The target is a DUF982 domain-containing protein from the Rhizobium/Agrobacterium group.

Target sequence: MIIQKSDRCADVVWAEPVMIQLRQGEPEKISGPLQALNCLAQRWPEAEGEQYWKAKKLCMAALGERIPCAGVRDAFVAAAAEAHMLVTRN

Starting nanobody binder, numbered sequentially like the target: QVQLVESGGGLVQAEGSLRLSCLVSGDVNFYLYAGWYRQAPGKQREFVARINLFGEIEYADSVRGRFTISKDNSKKTLYLQMGSLQPEDTAVYYCRLRGRRDYWGQGTQVTVSS

Folding the sequences together gives this model.
Amino acid sequence: MIIQKSDRCADVVWAEPVMIQLRQGEPEKISGPLQALNCLAQRWPEAEGEQYWKAKKLCMAALGERIPCAGVRDAFVAAAAEAHMLVTRN
Amino acid sequence: QVQLVESGGGLVQAEGSLRLSCLVSGDVNFYLYAGWYRQAPGKQREFVARINLFGEIEYADSVRGRFTISKDNSKKTLYLQMGSLQPEDTAVYYCRLRGRRDYWGQGTQVTVSS
Repeated sequence: MIIQKSDRCADVVWAEPVMIQLRQGEPEKISGPLQALNCLAQRWPEAEGEQYWKAKKLCMAALGERIPCAGVRDAFVAAAAEAHMLVTRN
Repeated sequence: QVQLVESGGGLVQAEGSLRLSCLVSGDVNFYLYAGWYRQAPGKQREFVARINLFGEIEYADSVRGRFTISKDNSKKTLYLQMGSLQPEDTAVYYCRLRGRRDYWGQGTQVTVSS
């Protein structure tokens, strides 16, 4: 795992990617806030739910640099779990 | 590389209308906001309207009900339909794309005469 040296949230690469299972294709890893936002905006099966709305709001604010980027990963994980897309290791 | 080119500005009478266009060239995979800002002589650049990647639209209070932002993804073009124009709308209007980087156009002059 490579962490990019950048102050910008859009350039952040998470040390531990989030693994998700979308409706089509193989499980994929989401490695940062920009990929997470794109997934929320373009590929989310239902744009509903408390955790989805929280993740959307947090990602937009963090990527818009209104707040620190911390917490984006956790918010995305919660949204993925709510949507039954989170792949956990066993 | 991403480039933004505004067009459609000009001189118009009060109560008139103009439609601004912003052609986006280059490979734009992500953006948070696409929008319009303006700067009148002696004033700071101010927000006019924006649309985010979820399709949600915001307007400055001073233009709400008179201006309409829209986009055509197939033409990679952002629009601002300006109606009921007043002299205080006179400004250089800038197109902005906020994504991985912050991109601005060169601006187009809008002049509203009384």

All structures and binding outcomes here are computed predictions, and none was measured.

Q: What is the expected effect of L53R+F54L+E56D on binding?

A: It is expected to diminish binding greatly, and no reliable complex emerges. In the starting baseline, the binder's CDR2 sets Leu53 against the target's Leu37, Ala41 and Met60, and Phe54 against those plus Leu40 and Lys56. Binder Glu56 forms a salt bridge with that lysine. Charge on this greasy patch, a lost ring or a shorter acid could each be responsible.

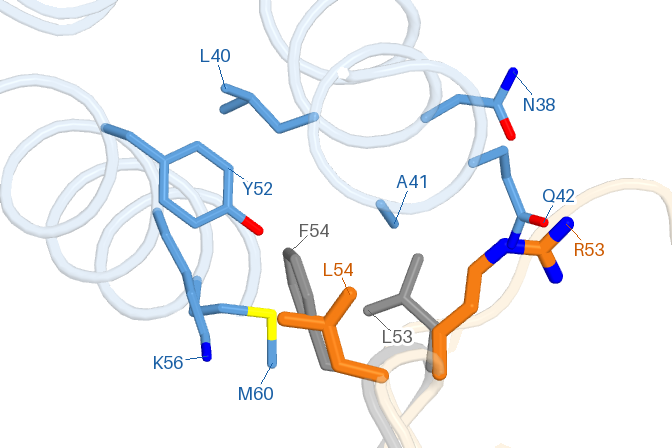
F54L and L53R overlaid on the baseline pose near target Leu40, Ala41 and Met60, with old side chains gray, new ones orange and target residues blue. The close-ups each come from a single predicted structure, whose polar contacts are dashed; a bond that most other predictions lack is treated as absent in the text.

Q: Would F54N+R100S bind the target better or worse than the baseline?

A: Far worse, by prediction, with no dependable pose. Polar asparagine replaces the ring on the hydrophobic patch, while serine cannot keep the salt bridge from CDR3's Arg100 to target Asp11. Either loss may matter.

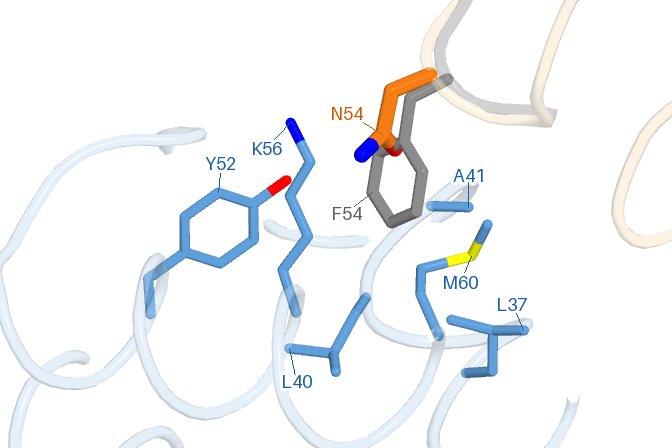
F54N overlaid on the baseline pose near target Leu37, Leu40 and Met60.

Q: Consider F30W. Does it raise, lower or preserve binding?

A: It raises predicted binding and becomes the baseline. In CDR1, Phe30 lay against target Leu34 and Asn38. Tryptophan keeps Leu34 and trades Asn38 for Ala10, so the larger ring may help by reaching more nonpolar surface.

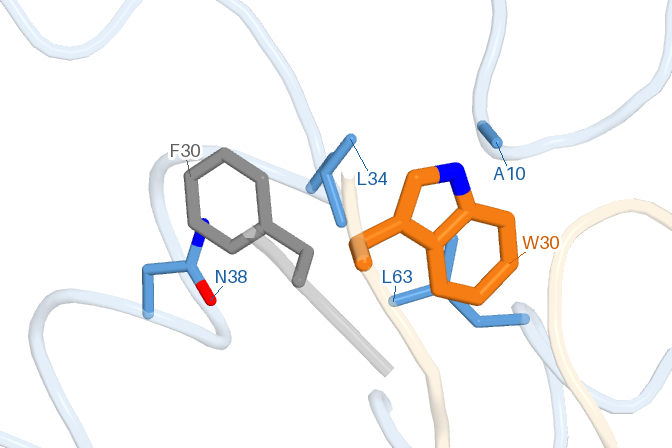
F30W with target Ala10, Leu34 and Asn38.

Q: Should L32N+F54W be considered a downgrade from the baseline?

A: Yes, a large predicted downgrade, leaving the pose uncertain. CDR1's Leu32 rested on target Met60 and Leu63, nonpolar partners that offer asparagine little. Tryptophan may also be too bulky for Phe54's place.

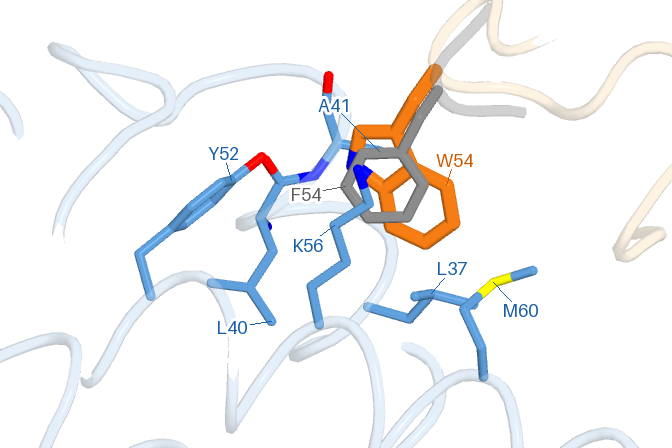
F54W overlaid on the baseline pose near target Leu40, Lys56 and Met60.

Q: If we make L32I, do we lose affinity?

A: Yes, predicted affinity falls. Isoleucine still meets target Met60 and Leu63, but binder Trp30 leaves target Ala10, and CDR3's Arg98 loses a hydrogen bond to the backbone of target Gly64. The different branching may shift the loops unfavorably in this background.

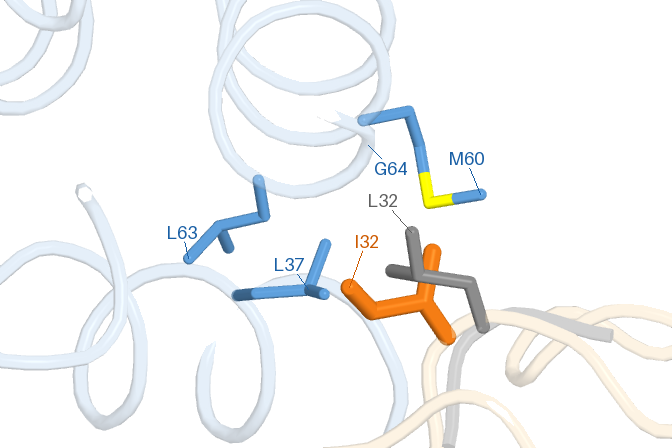
L32I with target Met60, Leu63 and Gly64.

Q: How is L32P+F54W expected to affect binding?

A: It is expected to weaken binding sharply, and the binder finds no convincing position. Proline shortens the side chain that covered target Met60 and Leu63 and constrains the CDR1 backbone. Its effect cannot be separated from that of the enlarged ring at 54.

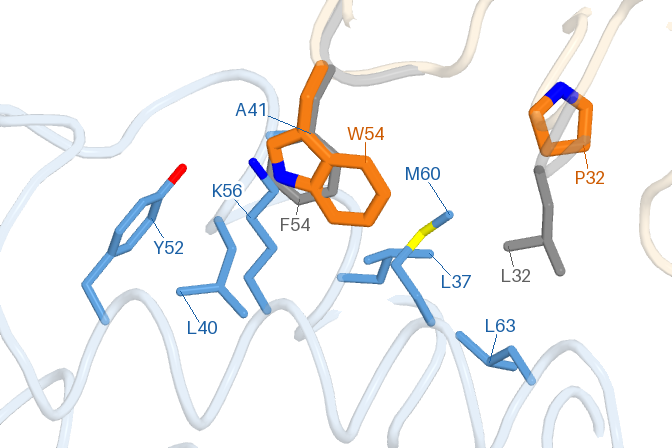
F54W and L32P overlaid on the baseline pose near target Leu37, Met60 and Leu63.

Q: Would F54E+R100P bind better or worse than the baseline?

A: Much worse in the model, which cannot settle on a complex. Glutamate brings charge to Phe54's largely nonpolar site. Binder Arg100 made a salt bridge with target Asp11 and a backbone hydrogen bond to target Arg8, and proline has neither the charge nor a backbone NH.

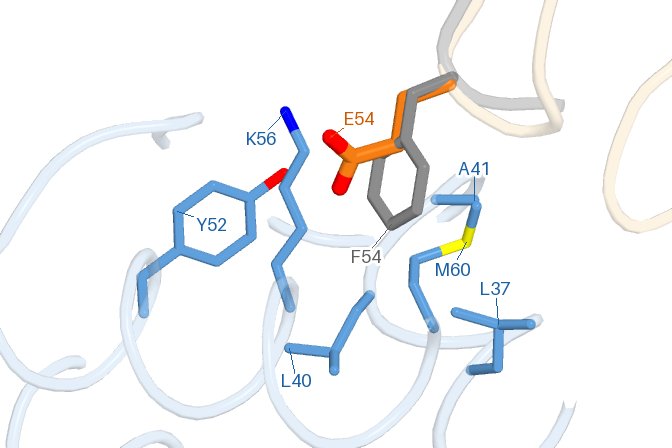
F54E overlaid on the baseline pose near target Leu37, Leu40 and Lys56.

Q: Consider N52I+L53F+F54W. Is binding raised, lowered or preserved?

A: Predicted binding is lowered steeply, with no trustworthy pose. Binder Asn52 only grazed target Met60, while Leu53 and Phe54 covered the patch around target Leu37 and Ala41. The replacements are all hydrophobic, but their combined bulk may crowd CDR2.

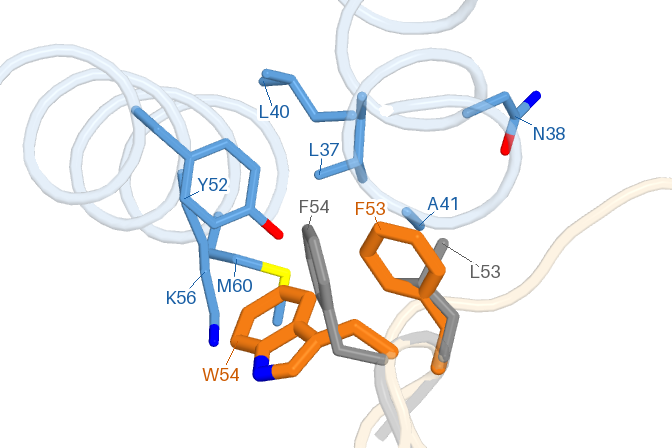
F54W and L53F overlaid on the baseline pose near target Leu37, Ala41 and Met60.

Q: Is L32E a downgrade from the baseline?

A: Yes, a severe one by prediction, and the binding mode becomes unclear. Glutamate replaces the leucine facing target Met60 and Leu63. Burying a charge there would cost it its water, which suggests this position needs a nonpolar side chain.

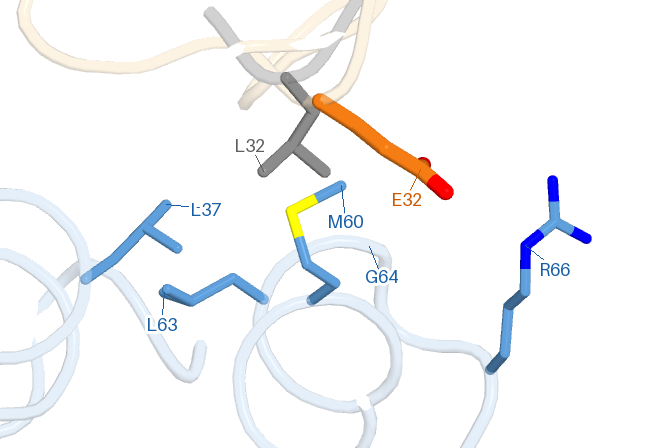
L32E with target Met60, Leu63 and Arg66.

Q: Does making L53V cost us affinity?

A: No, predicted affinity is about the same, and the baseline stays. Valine keeps target Leu37 and Ala41 and exchanges Met60 for Asn38. Binder Trp30 moves from target Ala10 to Gln35 and Asn38, and binder Tyr31 gains a backbone hydrogen bond to Asn38. Meanwhile, binder Tyr33 and Arg98 let go of target Met60 and Gly64, respectively. Gains and losses seem to cancel.

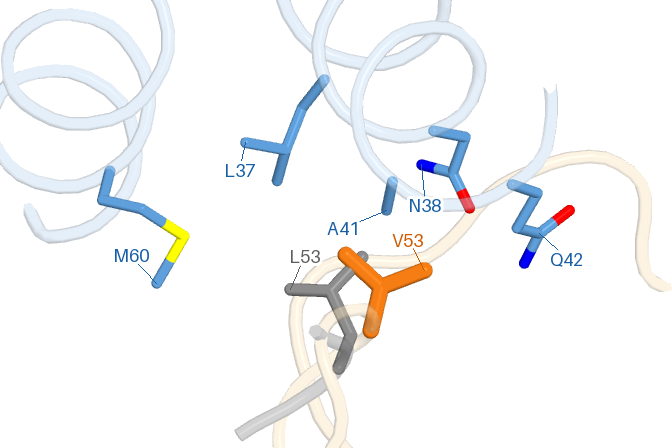
L53V with target Leu37, Asn38, Ala41 and Met60.

Q: What effect is expected from F54G+E56L+R98Y?

A: Binding is expected to drop a long way, with no credible complex. Glycine removes Phe54's side chain, and leucine cannot pair with target Lys56. Tyrosine ends binder Arg98's possible repulsion from target Arg8, but replaces the group bonded to target Gly64. The individual effects are unresolved.

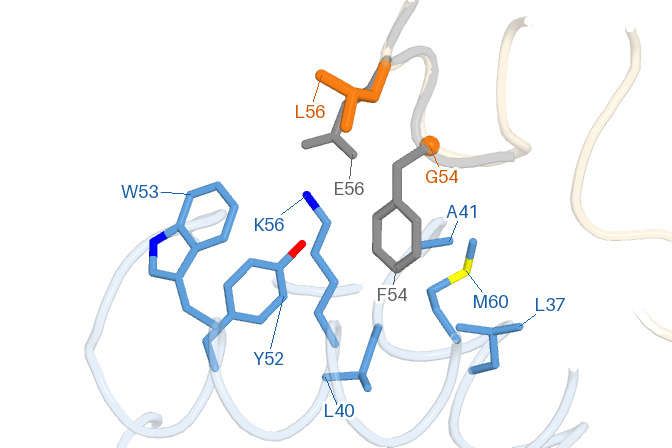
F54G and E56L overlaid on the baseline pose near target Leu40, Lys56 and Met60.

Q: Would W30N+L53V bind better or worse than the baseline?

A: Better, by prediction, and both mutations are carried forward. Binder Asn30 gives up target Ala10 but lies against Leu34, Gln35 and Asn38, while Val53 keeps Leu37 and Ala41 without Met60. Binder Tyr31 again bonds to target Asn38, Tyr33 leaves Met60, and Arg98 trades Gly64 for a salt bridge with target Glu65.

Since L53V alone changed little, the gain seems to need Asn30, at least alongside valine. A small amide may suit the target's neighboring amides.

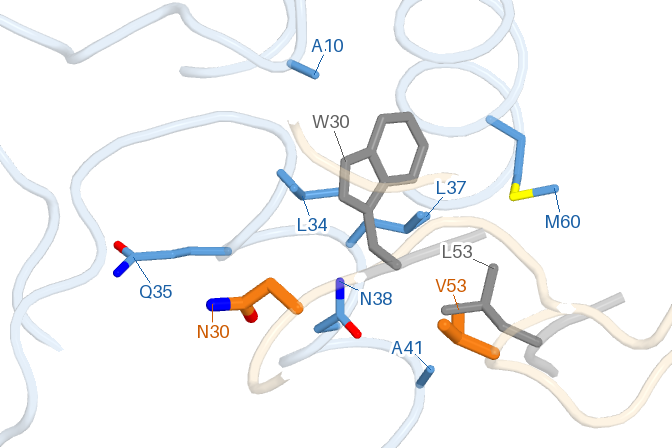
L53V and W30N with target Leu34, Gln35, Leu37 and Asn38.

Q: Consider E56I. Does it raise, lower or preserve binding?

A: It lowers predicted binding greatly. Isoleucine reaches target Met60 but forfeits the salt bridge with target Lys56. Binder Asn52 also loses Met60, and Arg98 loses target Glu65. A hydrophobic contact appears to be a poor substitute for this charge pair.

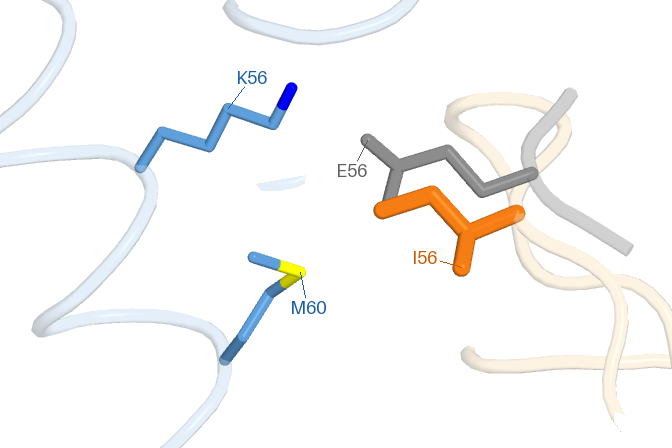
E56I with target Lys56 and Met60.

Q: Should F54E+G99I count as a downgrade?

A: Yes, the computed downgrade is large, and no pose is well supported. Charge again replaces the Phe54 ring. In CDR3, Gly99 just brushed target Ala10 and Leu34, and isoleucine might crowd that spot or stiffen the loop.

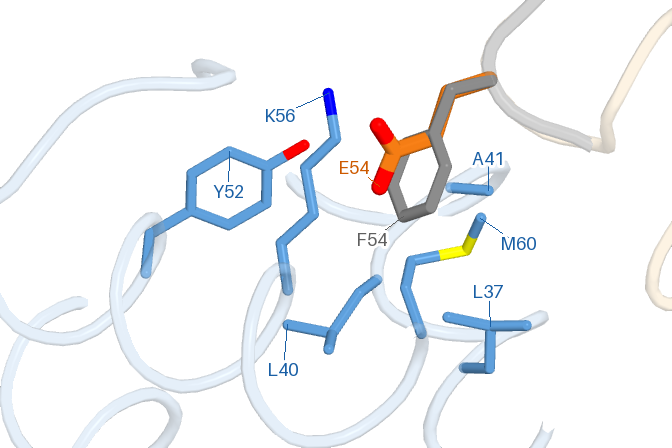
F54E overlaid on the baseline pose near target Leu37, Ala41 and Met60.

Q: If we make Y31N, do we lose affinity?

A: Yes, modelled affinity falls sharply. Binder Tyr31's backbone hydrogen bond to target Asn38 gives way to faint contact with Leu34, Leu37 and Asn38, and binder Asn30 leaves target Gln35. The tyrosine ring may help hold CDR1 in the shape that bond requires.

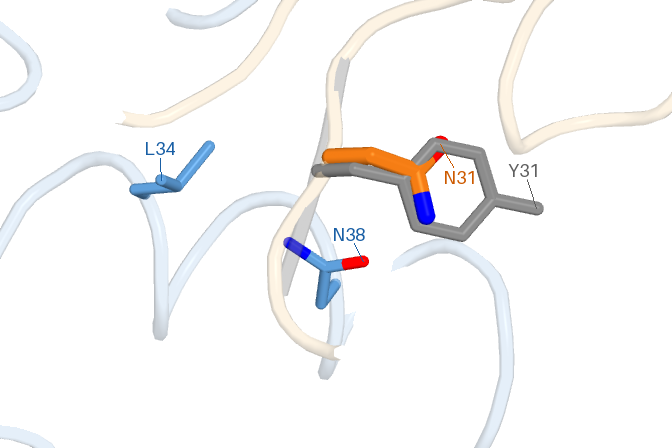
Y31N with target Leu34 and Asn38.

Q: What is the expected effect of Y31F+F54S?

A: It is expected to diminish binding heavily, leaving the complex ill defined. Phenylalanine removes only a hydroxyl from the CDR1 residue bonded to target Asn38. Serine leaves much of Phe54's patch uncovered and is the likelier cause, though neither mutation is tested alone.

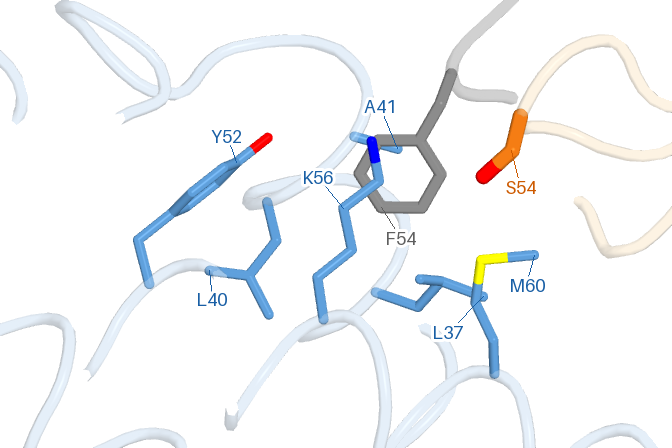
F54S with target Leu37, Leu40 and Met60.

Q: Would N29P+L32I+I57T bind better or worse than the baseline?

A: Far better in the prediction, making this the new baseline. Binder Leu32 had been resting only on target Leu63, whereas Ile32 spans Leu37, Met60 and Leu63. Binder Pro29 drops asparagine's slight touch on target Asn38, and position 57 has no lasting target contact before or after. Binder Asn30 loses target Gln35, and Arg98 loses Glu65.

Broader packing and a CDR1 stiffened by proline could explain the gain. However, L32I alone hurt an earlier baseline, so no single mutation can take the credit.

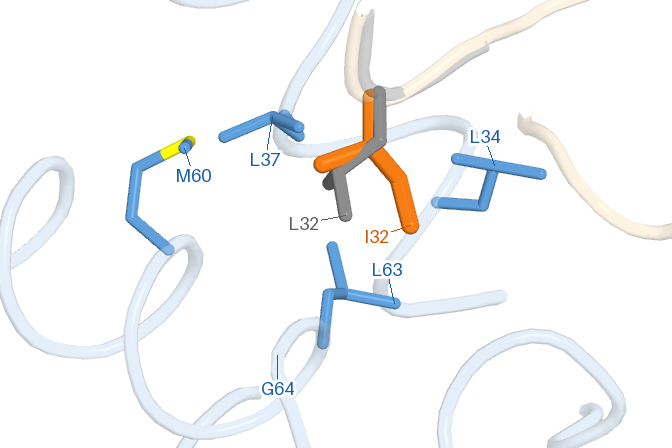
L32I with target Leu37, Met60 and Leu63.

Q: Consider N30F. Is binding raised, lowered or preserved?

A: Predicted binding is lowered greatly. Phenylalanine keeps target Leu34 and Asn38 and adds Gln35, while binder Tyr33 regains target Met60. These added contacts do not explain the loss.

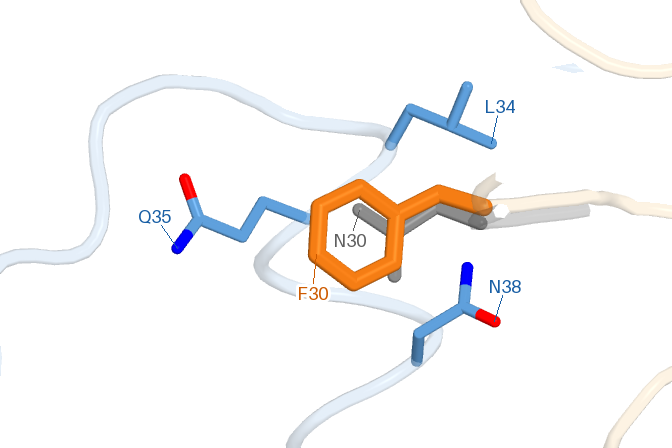
N30F with target Leu34, Gln35 and Asn38.

Q: Is N30F+F54W+G99W a downgrade from the baseline?

A: Yes, a large predicted downgrade, without a reliable pose. N30F was already costly alone. Tryptophans add bulk on Phe54's patch and where Gly99 skimmed target Arg8, Ala10 and Leu34, possibly crowding the interface.

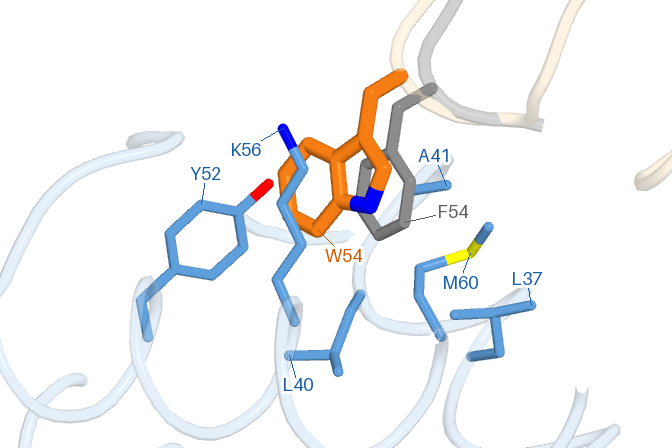
F54W overlaid on the baseline pose near target Leu40, Ala41 and Met60.

The best design carries N29P+F30N+L32I+L53V+I57T relative to the start. It is predicted to bind far better, with a confidently modelled interface.

Final sequence: QVQLVESGGGLVQAEGSLRLSCLVSGDVPNYIYAGWYRQAPGKQREFVARINVFGETEYADSVRGRFTISKDNSKKTLYLQMGSLQPEDTAVYYCRLRGRRDYWGQGTQVTVSS

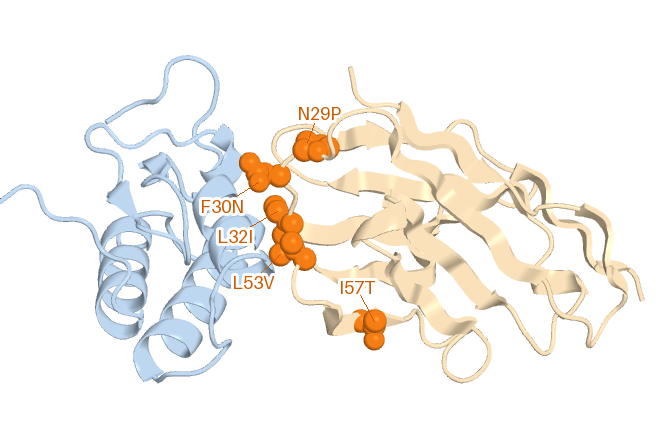
The final complex, with the target pale blue, the binder pale orange and side chains that differ from the start as orange spheres.

The predictions favor nonpolar cover for the target's helical patch of Leu37, Leu40, Ala41, Met60 and Leu63. The binder supplies it with phenylalanine at 54, valine or leucine at 53, and leucine or isoleucine at 32, depending on the background. Every design replacing Phe54 fares far worse, although each also carries other mutations.

Around that patch, the predictions favor binder Glu56 paired with target Lys56, Tyr31 bonded through its backbone to target Asn38, and, in the final setting, Asn30 beside target Leu34 and Asn38. Binder Arg100's links to target Asp11 and Arg8 also look worth keeping, though that position is never changed alone.

They disfavor charge at binder position 32, trading the acid at 56 for a hydrophobe, asparagine at 31 and a return to phenylalanine at 30. Less certainly, they argue against extra bulk at 52 to 54 and at 99.